Shaping a minibinder for a DUF3775 protein

Our target is a DUF3775 domain-containing protein from Planctomycetota.

Here is the target sequence: MTLSEVVGEIIRLGDASRAYWDRELPKDHPHYPLILDGEKQTPPPPEDAQILSILESLPEAQIYAVALLMYLGRGDFAADRIPSAIPRVKKMLPTKDLAIDQIMSQTALAEYLADAVAEARRRRIDLDDLASCDAVAVN

And here is the starting binder: MIKIESIEDVKEALEEFLKSEGTDDEAQILFEDILNFLIVNDEASPEIKKQIKFFLRGSKHGGQKFAEYLLSELE

In silico complex, binder last:
């Protein structure tokens, strides 16, 4: 799968996961944001496991590209700063397992990735080029 | 990205967020950065990291109250 296809699938699954949490969390946890003793946690939807399986199947370079796009969509840097952002993301997330864990902890993942795709389209940036070179570089 | 390099930086960021009366949207960015620091450095109990993940899953209301909770748990 290309990075564009991977990101599109993660967005689809993440949107489904967000809809599930919006629907189910209030039913089980009236004391949100805290889970009190005796409350049963809302089980995660299968889409969360599907996103994790996708990330675990990716080449390391694509995992870091997803993390980079996530932070681009969050607004941490402008698209013209992508080359300087790559080494910062790798320093923050020095192993692929930490990068996967950080990506999976982002409940706004689909929203951030969708915003990143829209920004890349506006800037005429080919997402598939991110995975081929600069996402692998240390520094 | 917020410069969080220690538990003291986490406490300072939480205190500044409370003092400035930060919004729930600002809380989302802050708690995402705190969670990243705690995961990468294997800091804080699993329960604290679970509570942060749970806050981030929901509607993100109550950021002020949750910041007070985190600060008290990290003292």
């Amino acid at each position: 799968m290309t990075l564009s296809e991977v990101v599109g699938e993660i967005i689809r699954l993440g949107d489904a996961s967000r809809a599930y949490w919006d629907r189910e969390l209030p039913k089980d946890h009236p004391h949100y944001p805290l889970i009190l003793d005796g409350e049963k946690q809302t089980p995660p939807p299968p889409e969360d496991a599907q996103i994790l399986s996708i990330l675990e199947s990716l080449p390391e370079a694509q995992i870091y590209a997803v993390a980079l796009l996530m932070y681009l969509g969050r607004g941490d840097f402008a698209a013209d700063r992508i080359p300087s952002a790559i080494p910062r993301v790798k320093k923050m997330l020095p192993t692929k397992d930490l990068a996967i864990d950080q990506i999976m902890s982002q409940t706004a993942l689909a929203e951030y990735l969708a915003d990143a795709v829209a920004e890349a389209r506006r800037r005429r940036i080919d997402l598939d080029d991110l995975a081929s070179c600069d996402a692998v570089a240390v520094n | 990205m917020i410069k969080i390099e220690s538990i003291e930086d986490v406490k300072e960021a939480l205190e500044e967020f409370l003092k400035s009366e930060g919004t729930d949207d600002e809380a989302q960015i802050l708690f995402e950065d705190i969670l990243n620091f705690l995961i990468v450095n294997d800091e804080a109990s699993p329960e604290i990291k679970k509570q942060i993940k749970f806050f981030l899953r929901g509607s993100k209301h109550g950021g002020q109250k949750f910041a007070e909770y985190l600060l008290s748990e990290l003292e």

Every structure and outcome here comes from a prediction model rather than a measurement, and real binding may differ.

We begin with Gln28Leu, in the binder's second helix, where the glutamine hydrogen-bonds to the target's Tyr112. The binder ends up binding worse in the prediction, so we keep the starting design. The model cannot place the variant reliably, perhaps because leucine has no way to make that hydrogen bond.

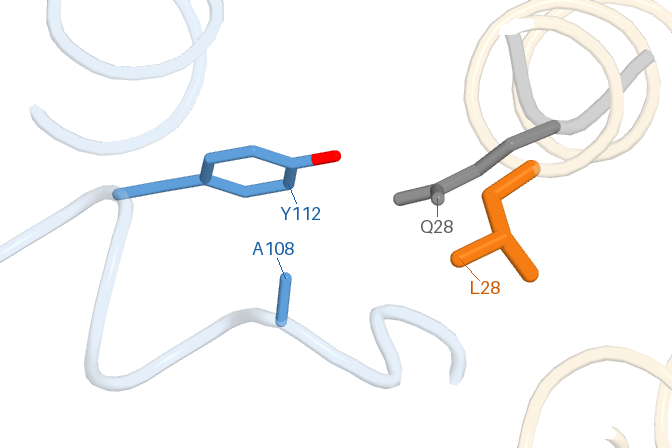
Gln28Leu beside target Ala108 and Tyr112, with the old side chain gray, the new one orange and target residues blue. Only one of the repeated predictions is pictured each time, with dashes for its possible hydrogen bonds; only those that persist from model to model count as bonds in the text.

The next round combines Lys3Glu, Glu32Asn, Val40Arg and Lys60Met. In the binder's loops, Lys3 has no lasting contact and Lys60 sits near the target's like-charged Arg18. In its second helix, Glu32 forms a salt bridge with target Arg74 and contacts Gln106 and Tyr112, while Val40 grazes target Met92, Pro94 and Leu98. These edits make predicted binding stronger, and all are carried forward. Glu3 now pairs with target Arg88, Asn32 trades its salt bridge for hydrogen bonds to target Ser105 and Gln106, and Arg40 rests against target Met92. Met60 finds no regular partner but removes the repulsion. Better charge matching may help, though we cannot credit any single edit.

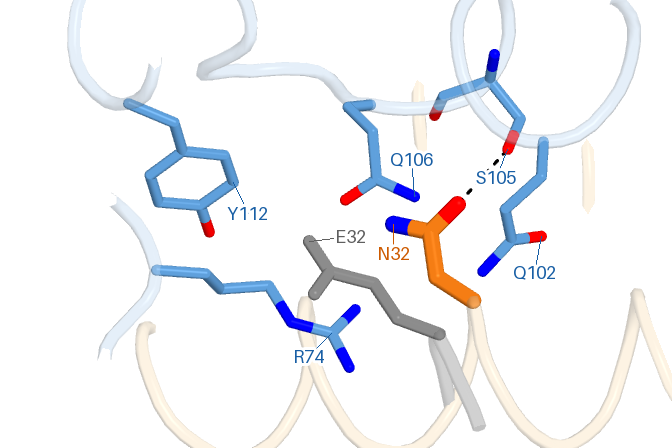
Glu32Asn among target Arg74, Ser105, Gln106 and Tyr112.

Now we try Ile2Met with Arg40Asp. Ile2 has no stable target contact, and Arg40 lies against the target's Met92. When these enter the best design so far, predicted binding is greatly weakened. No dependable bound structure emerges. A short, negative aspartate may suit that nonpolar patch poorly, but the edits are not separated.

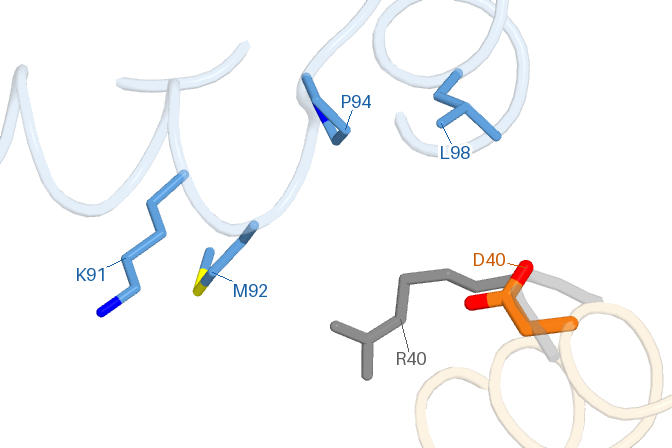
Arg40Asp near target Lys91, Met92, Pro94 and Leu98.

Ser59Leu changes the loop after the binder's third helix, where the serine's backbone hydrogen-bonds to the target's Tyr32. The predicted effect on target engagement is a large reduction. The model settles on no convincing complex, so we can only suspect that the loop needs a small, polar residue here.

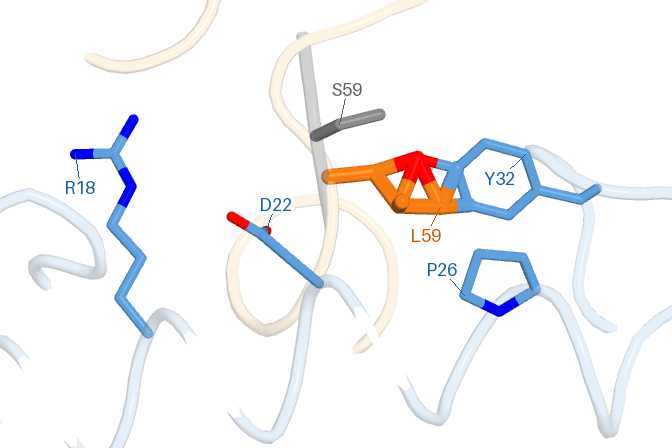
Ser59Leu with target Arg18, Asp22 and Tyr32.

Back in the second helix, Leu35Met replaces a residue that only brushes the target's Ser105. Predicted affinity stays about level, and we keep leucine. Methionine makes no consistent contact, which suggests that this swap between similar nonpolar residues falls outside the working interface.

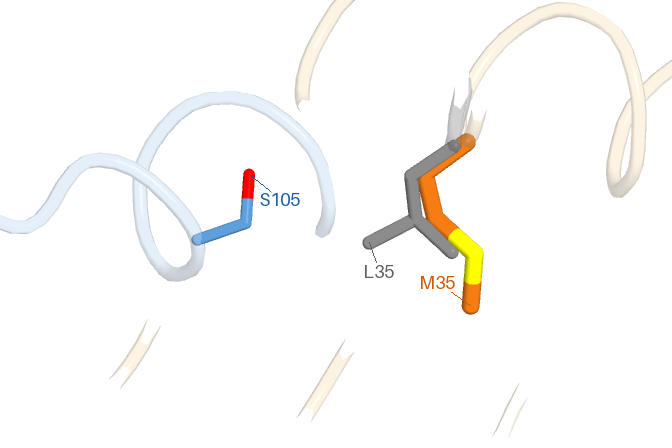
Leu35Met beside target Ser105.

Gly62Gln adds a side chain at a binder loop position that hardly meets the target's Pro33. The binder ends up with better predicted binding, and the edit stays. Gln62 lies against that proline, and binder Gly58 gains a backbone hydrogen bond to target Tyr32, although binder Arg57 loses one to target Met104. The added surface probably helps seat the loop.

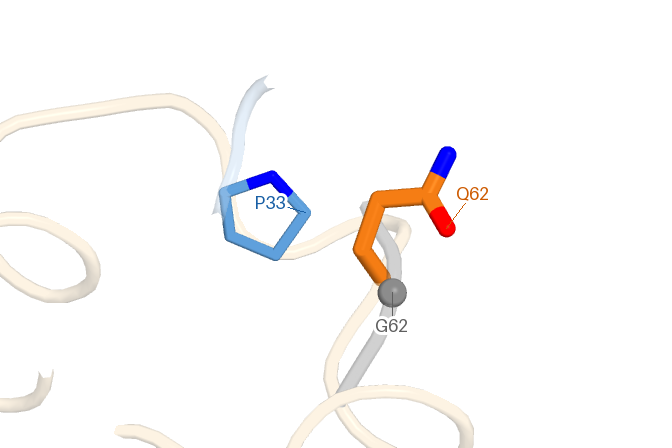
Gly62Gln beside target Pro33.

In the same loop we try Ser59Arg and Met60Asn. At this stage the serine only skims the target's Asp22, and the methionine its Tyr32. The pair makes predicted binding much weaker, with no trustworthy placement. Those faint contacts explain little, though arginine, like leucine earlier, may be too large for position 59.

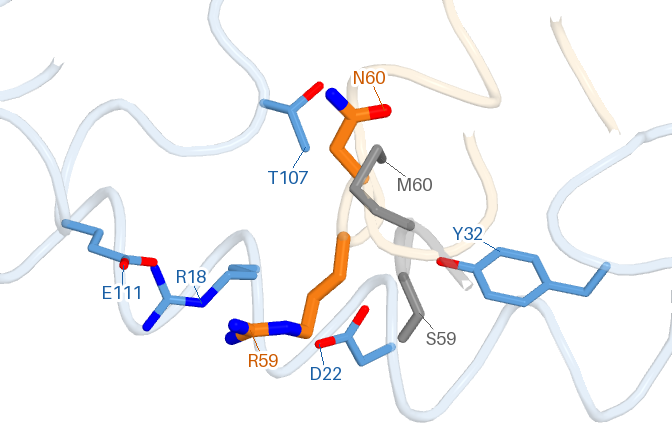
Ser59Arg and Met60Asn near target Arg18, Asp22 and Tyr32.

Next door is Gly58Asp, at a glycine whose backbone hydrogen-bonds to the target's Tyr32. When aspartate is introduced, modelled binding falls sharply, and the complex becomes uncertain. Glycine fits tight spaces and allows unusual backbone angles, and this turn may need either property.

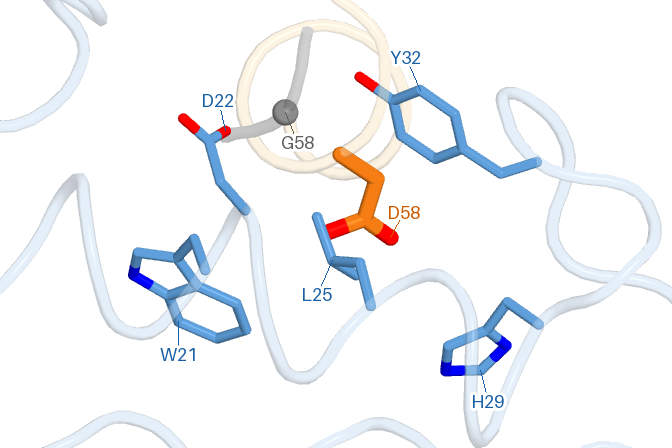
Gly58Asp, overlaid on the earlier design's pose, near target Trp21, Asp22 and Tyr32.

This round brings Met1Arg, Gln28Val, Lys50Arg and Phe55Tyr. Met1 nestles among the target's Tyr71, Asp76, Arg88 and Met92, and Gln28 now leans on its Thr107. In the third helix, Lys50 grazes target Gln41, while Phe55 covers target Pro33 and bonds through its backbone to Tyr32. Predicted engagement is far below that of the best design so far. The model offers no reliable arrangement. Putting arginine beside the target's Arg88 is one possible cause, but any of the edits could contribute.

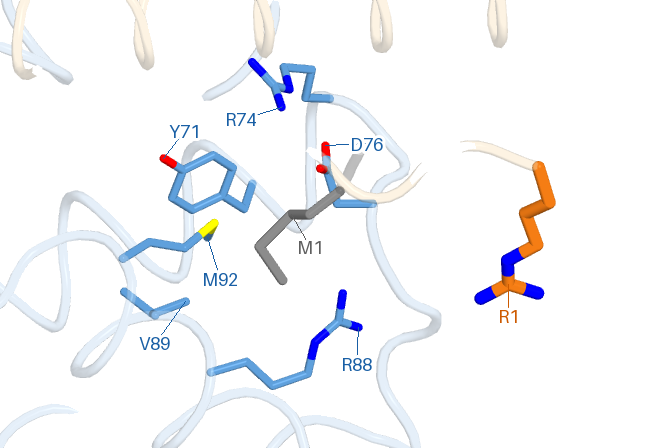
Met1Arg, overlaid on the earlier design's pose, near target Tyr71, Asp76, Arg88 and Met92.

Arg40Ser, on its own, shortens a side chain resting on the target's Met92 and Pro94. The result is a large loss of predicted affinity, without a credible bound structure. As with aspartate, the likely problem is reach, since arginine's long hydrocarbon stem can touch a nonpolar surface that serine cannot.

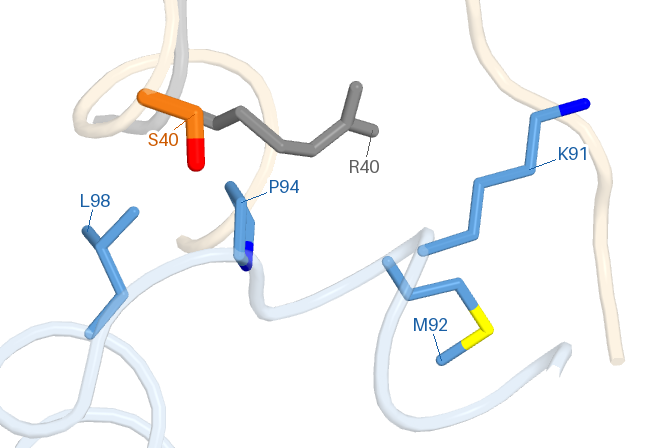
Arg40Ser near target Met92, Pro94 and Leu98.

We then combine Ile29Val, Arg40Leu, Leu56Ile and Tyr69Trp. Ile29 sits against the target's Arg74, and Arg40 against its Met92 and Pro94. Leu56 makes a backbone hydrogen bond to target Thr107, and Tyr69, in the fourth helix, touches target Leu34. The binder ends up binding worse in the model. Most of these contacts survive, and Ile56 adds target Ser105, but Leu40 no longer reaches Met92. Binder Gln28 and Ile39 also lose target Thr107 and Leu98, respectively. The second helix may sit less snugly, though no edit is isolated.

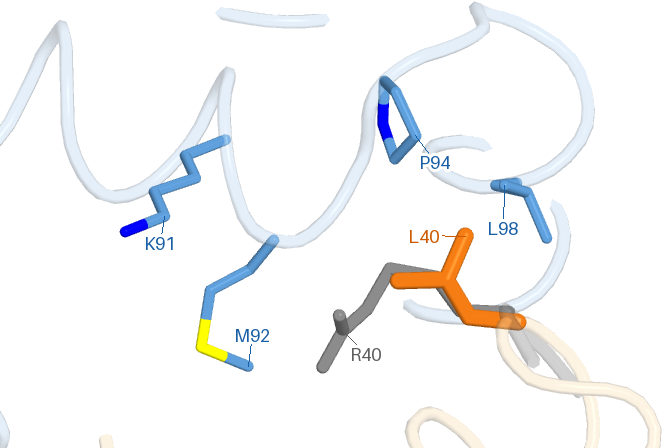
Arg40Leu near target Met92, Pro94 and Leu98.

Ile29Ala trims the second-helix residue that lies along the target's Arg74. It makes predicted binding far weaker, and the model is unsure where the binder goes. Valine kept this contact, so alanine is probably too small to cover the arginine's stem.

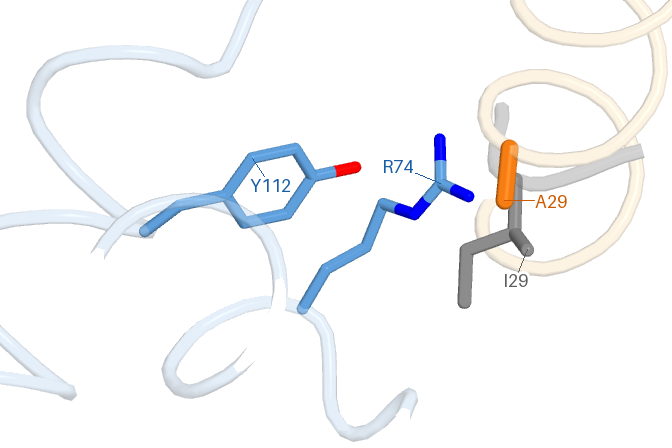
Ile29Ala beside target Arg74 and Tyr112.

Ile39Trp enlarges a residue in the same helix that touches the target's Leu98. With tryptophan introduced, predicted binding is severely weakened. The ring contacts target Asp101 and Ser105 instead, while binder Arg57 gains a salt bridge to target Asp48. Those new contacts do not explain the drop, but exchanging a nonpolar partner for polar ones may be costly.

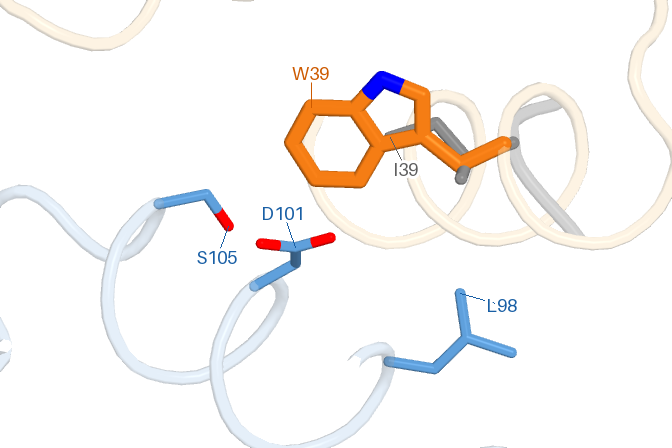
Ile39Trp with target Leu98, Asp101 and Ser105.

Phe55Val puts a smaller residue in the third helix, where phenylalanine covers the target's Pro33 and bonds through its backbone to Tyr32. Predicted engagement improves on the best design so far, so valine is adopted. It keeps the hydrogen bond and fits against target Tyr32, Pro33 and Ile35. Meanwhile binder Phe54 leaves target Tyr32 and Pro33 for Trp21, Gln41 and Thr42. Removing bulk seems to let both residues settle into a better fit.

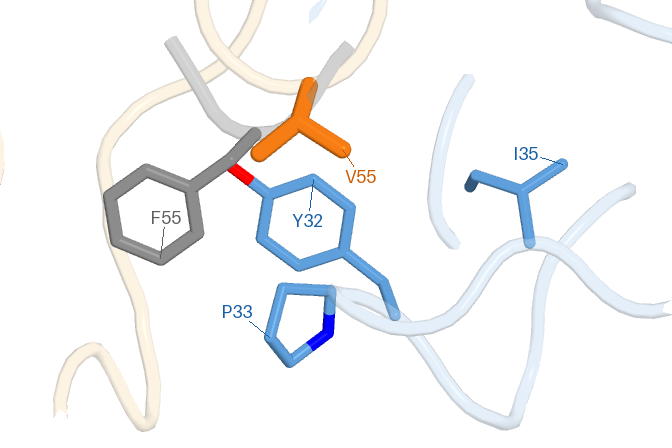
Phe55Val with target Tyr32, Pro33 and Ile35.

Leu56Arg changes the neighboring residue, whose backbone hydrogen-bonds to the target's Thr107. The variant suffers a steep loss of predicted affinity and has no well-defined bound position. Arginine could make the same backbone bond, so the contact alone gives no explanation. A nonpolar side chain may be needed to support the binder's own fold.

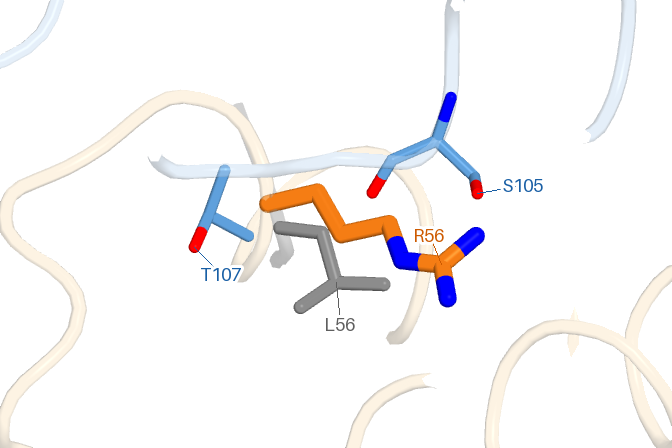
Leu56Arg beside target Ser105 and Thr107.

Now Phe54Tyr adds a hydroxyl and Tyr69Phe removes one. Phe54 sits among the target's Trp21, His29, Ile35, Gln41 and Thr42, and Tyr69 touches its Leu34. The binder ends up binding better in the prediction, and both edits stay. Tyr54 keeps those neighbors, adds target Leu25, and hydrogen-bonds to His29 and Thr42, including the threonine's backbone. Phe69 still touches Leu34. The new hydrogen bonds are a plausible explanation, although neither edit is tested alone.

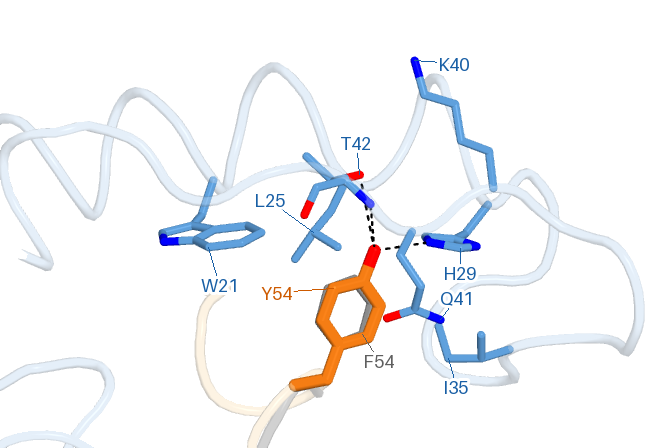
Phe54Tyr among target Trp21, Leu25, His29, Ile35, Gln41 and Thr42.

Next come Gln28Arg, Arg57His, Ser59Lys and Phe69Leu. Gln28 touches the target's Thr107, and Phe69 its Leu34. Arg57 lies against target Trp21, forms a salt bridge with Asp48, and hydrogen-bonds to Ser17 and the backbone of Met104. Ser59 now hydrogen-bonds to target Arg18 and Asp22. The edits make predicted binding much weaker. Arg28 gains a hydrogen bond to Thr107, but His57 retains only Trp21, Lys59 loses the serine's bonds, and Leu69 scarcely reaches Leu34. Dismantling that polar network probably matters, though the blame cannot be divided.

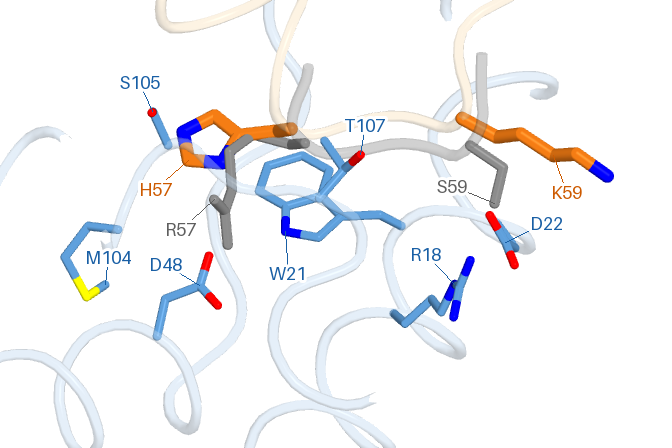
Arg57His and Ser59Lys near target Arg18, Trp21, Asp22, Asp48 and Met104.

We return to Leu56Arg, now with Tyr54 and Phe69 in place, and with the leucine's backbone still bonded to the target's Thr107. When arginine is introduced, predicted binding is again greatly weakened, and the placement is again unreliable. The changes elsewhere apparently do not make this position tolerate arginine.

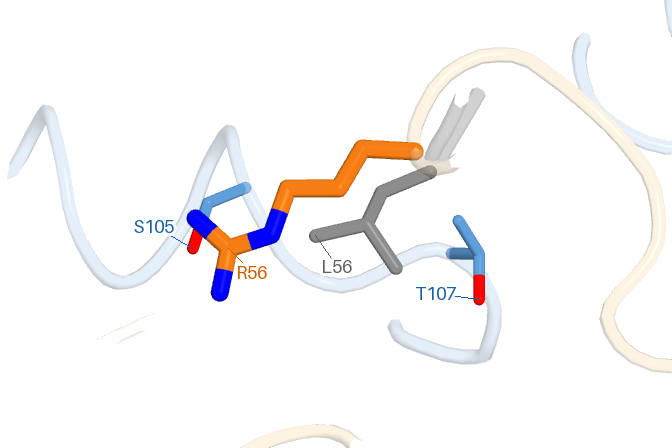
Leu56Arg with target Ser105 and Thr107.

The best design overall therefore carries Lys3Glu, Glu32Asn, Val40Arg, Phe54Tyr, Phe55Val, Lys60Met, Gly62Gln and Tyr69Phe. It is predicted to bind far better than the start, and the model is confident about its interface.

Here is its sequence: MIEIESIEDVKEALEEFLKSEGTDDEAQILFNDILNFLIRNDEASPEIKKQIKYVLRGSMHQGQKFAEFLLSELE

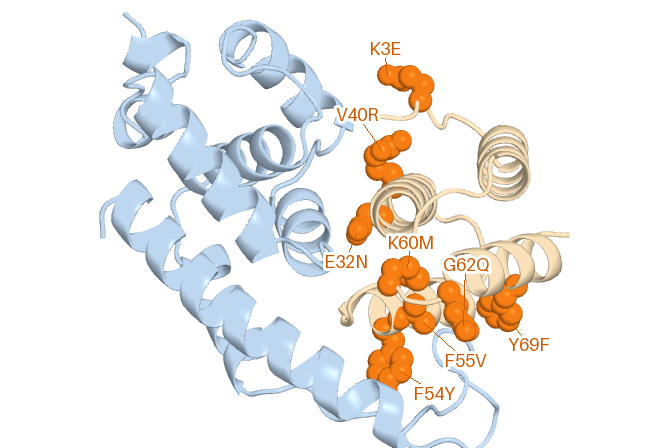
The whole final complex, with the target pale blue, the binder pale orange and side chains that differ from the start as orange spheres.

So what does this target want? The predictions favor a closely fitted third helix and following loop. Binder position 54 suits tyrosine, with a ring for the site around target Trp21 and Ile35 and a hydroxyl for His29 and Thr42. Position 55 prefers compact valine against target Tyr32 and Pro33. Leu56, Arg57 and Gly58 are worth keeping, with the arginine reaching target Asp48, and so is a small, polar Ser59 beside target Arg18 and Asp22. Glutamine is favored over glycine at 62, and an aromatic ring at 69 maintains contact with target Leu34.

Across the rest of the interface, the favored design sets Met1 against target Tyr71 and Met92, Glu3 against Arg88, and Ile29 and Asp33 against Arg74, with polar Gln28 and Asn32 facing the target stretch from Ser105 to Thr107. Position 40 appears to need a long side chain, although Arg40 is not among the final model's clear contacts. The predictions argue against shortening 29 or 40, enlarging 39 to tryptophan, putting arginine at 56, or crowding the turn at 58 and 59.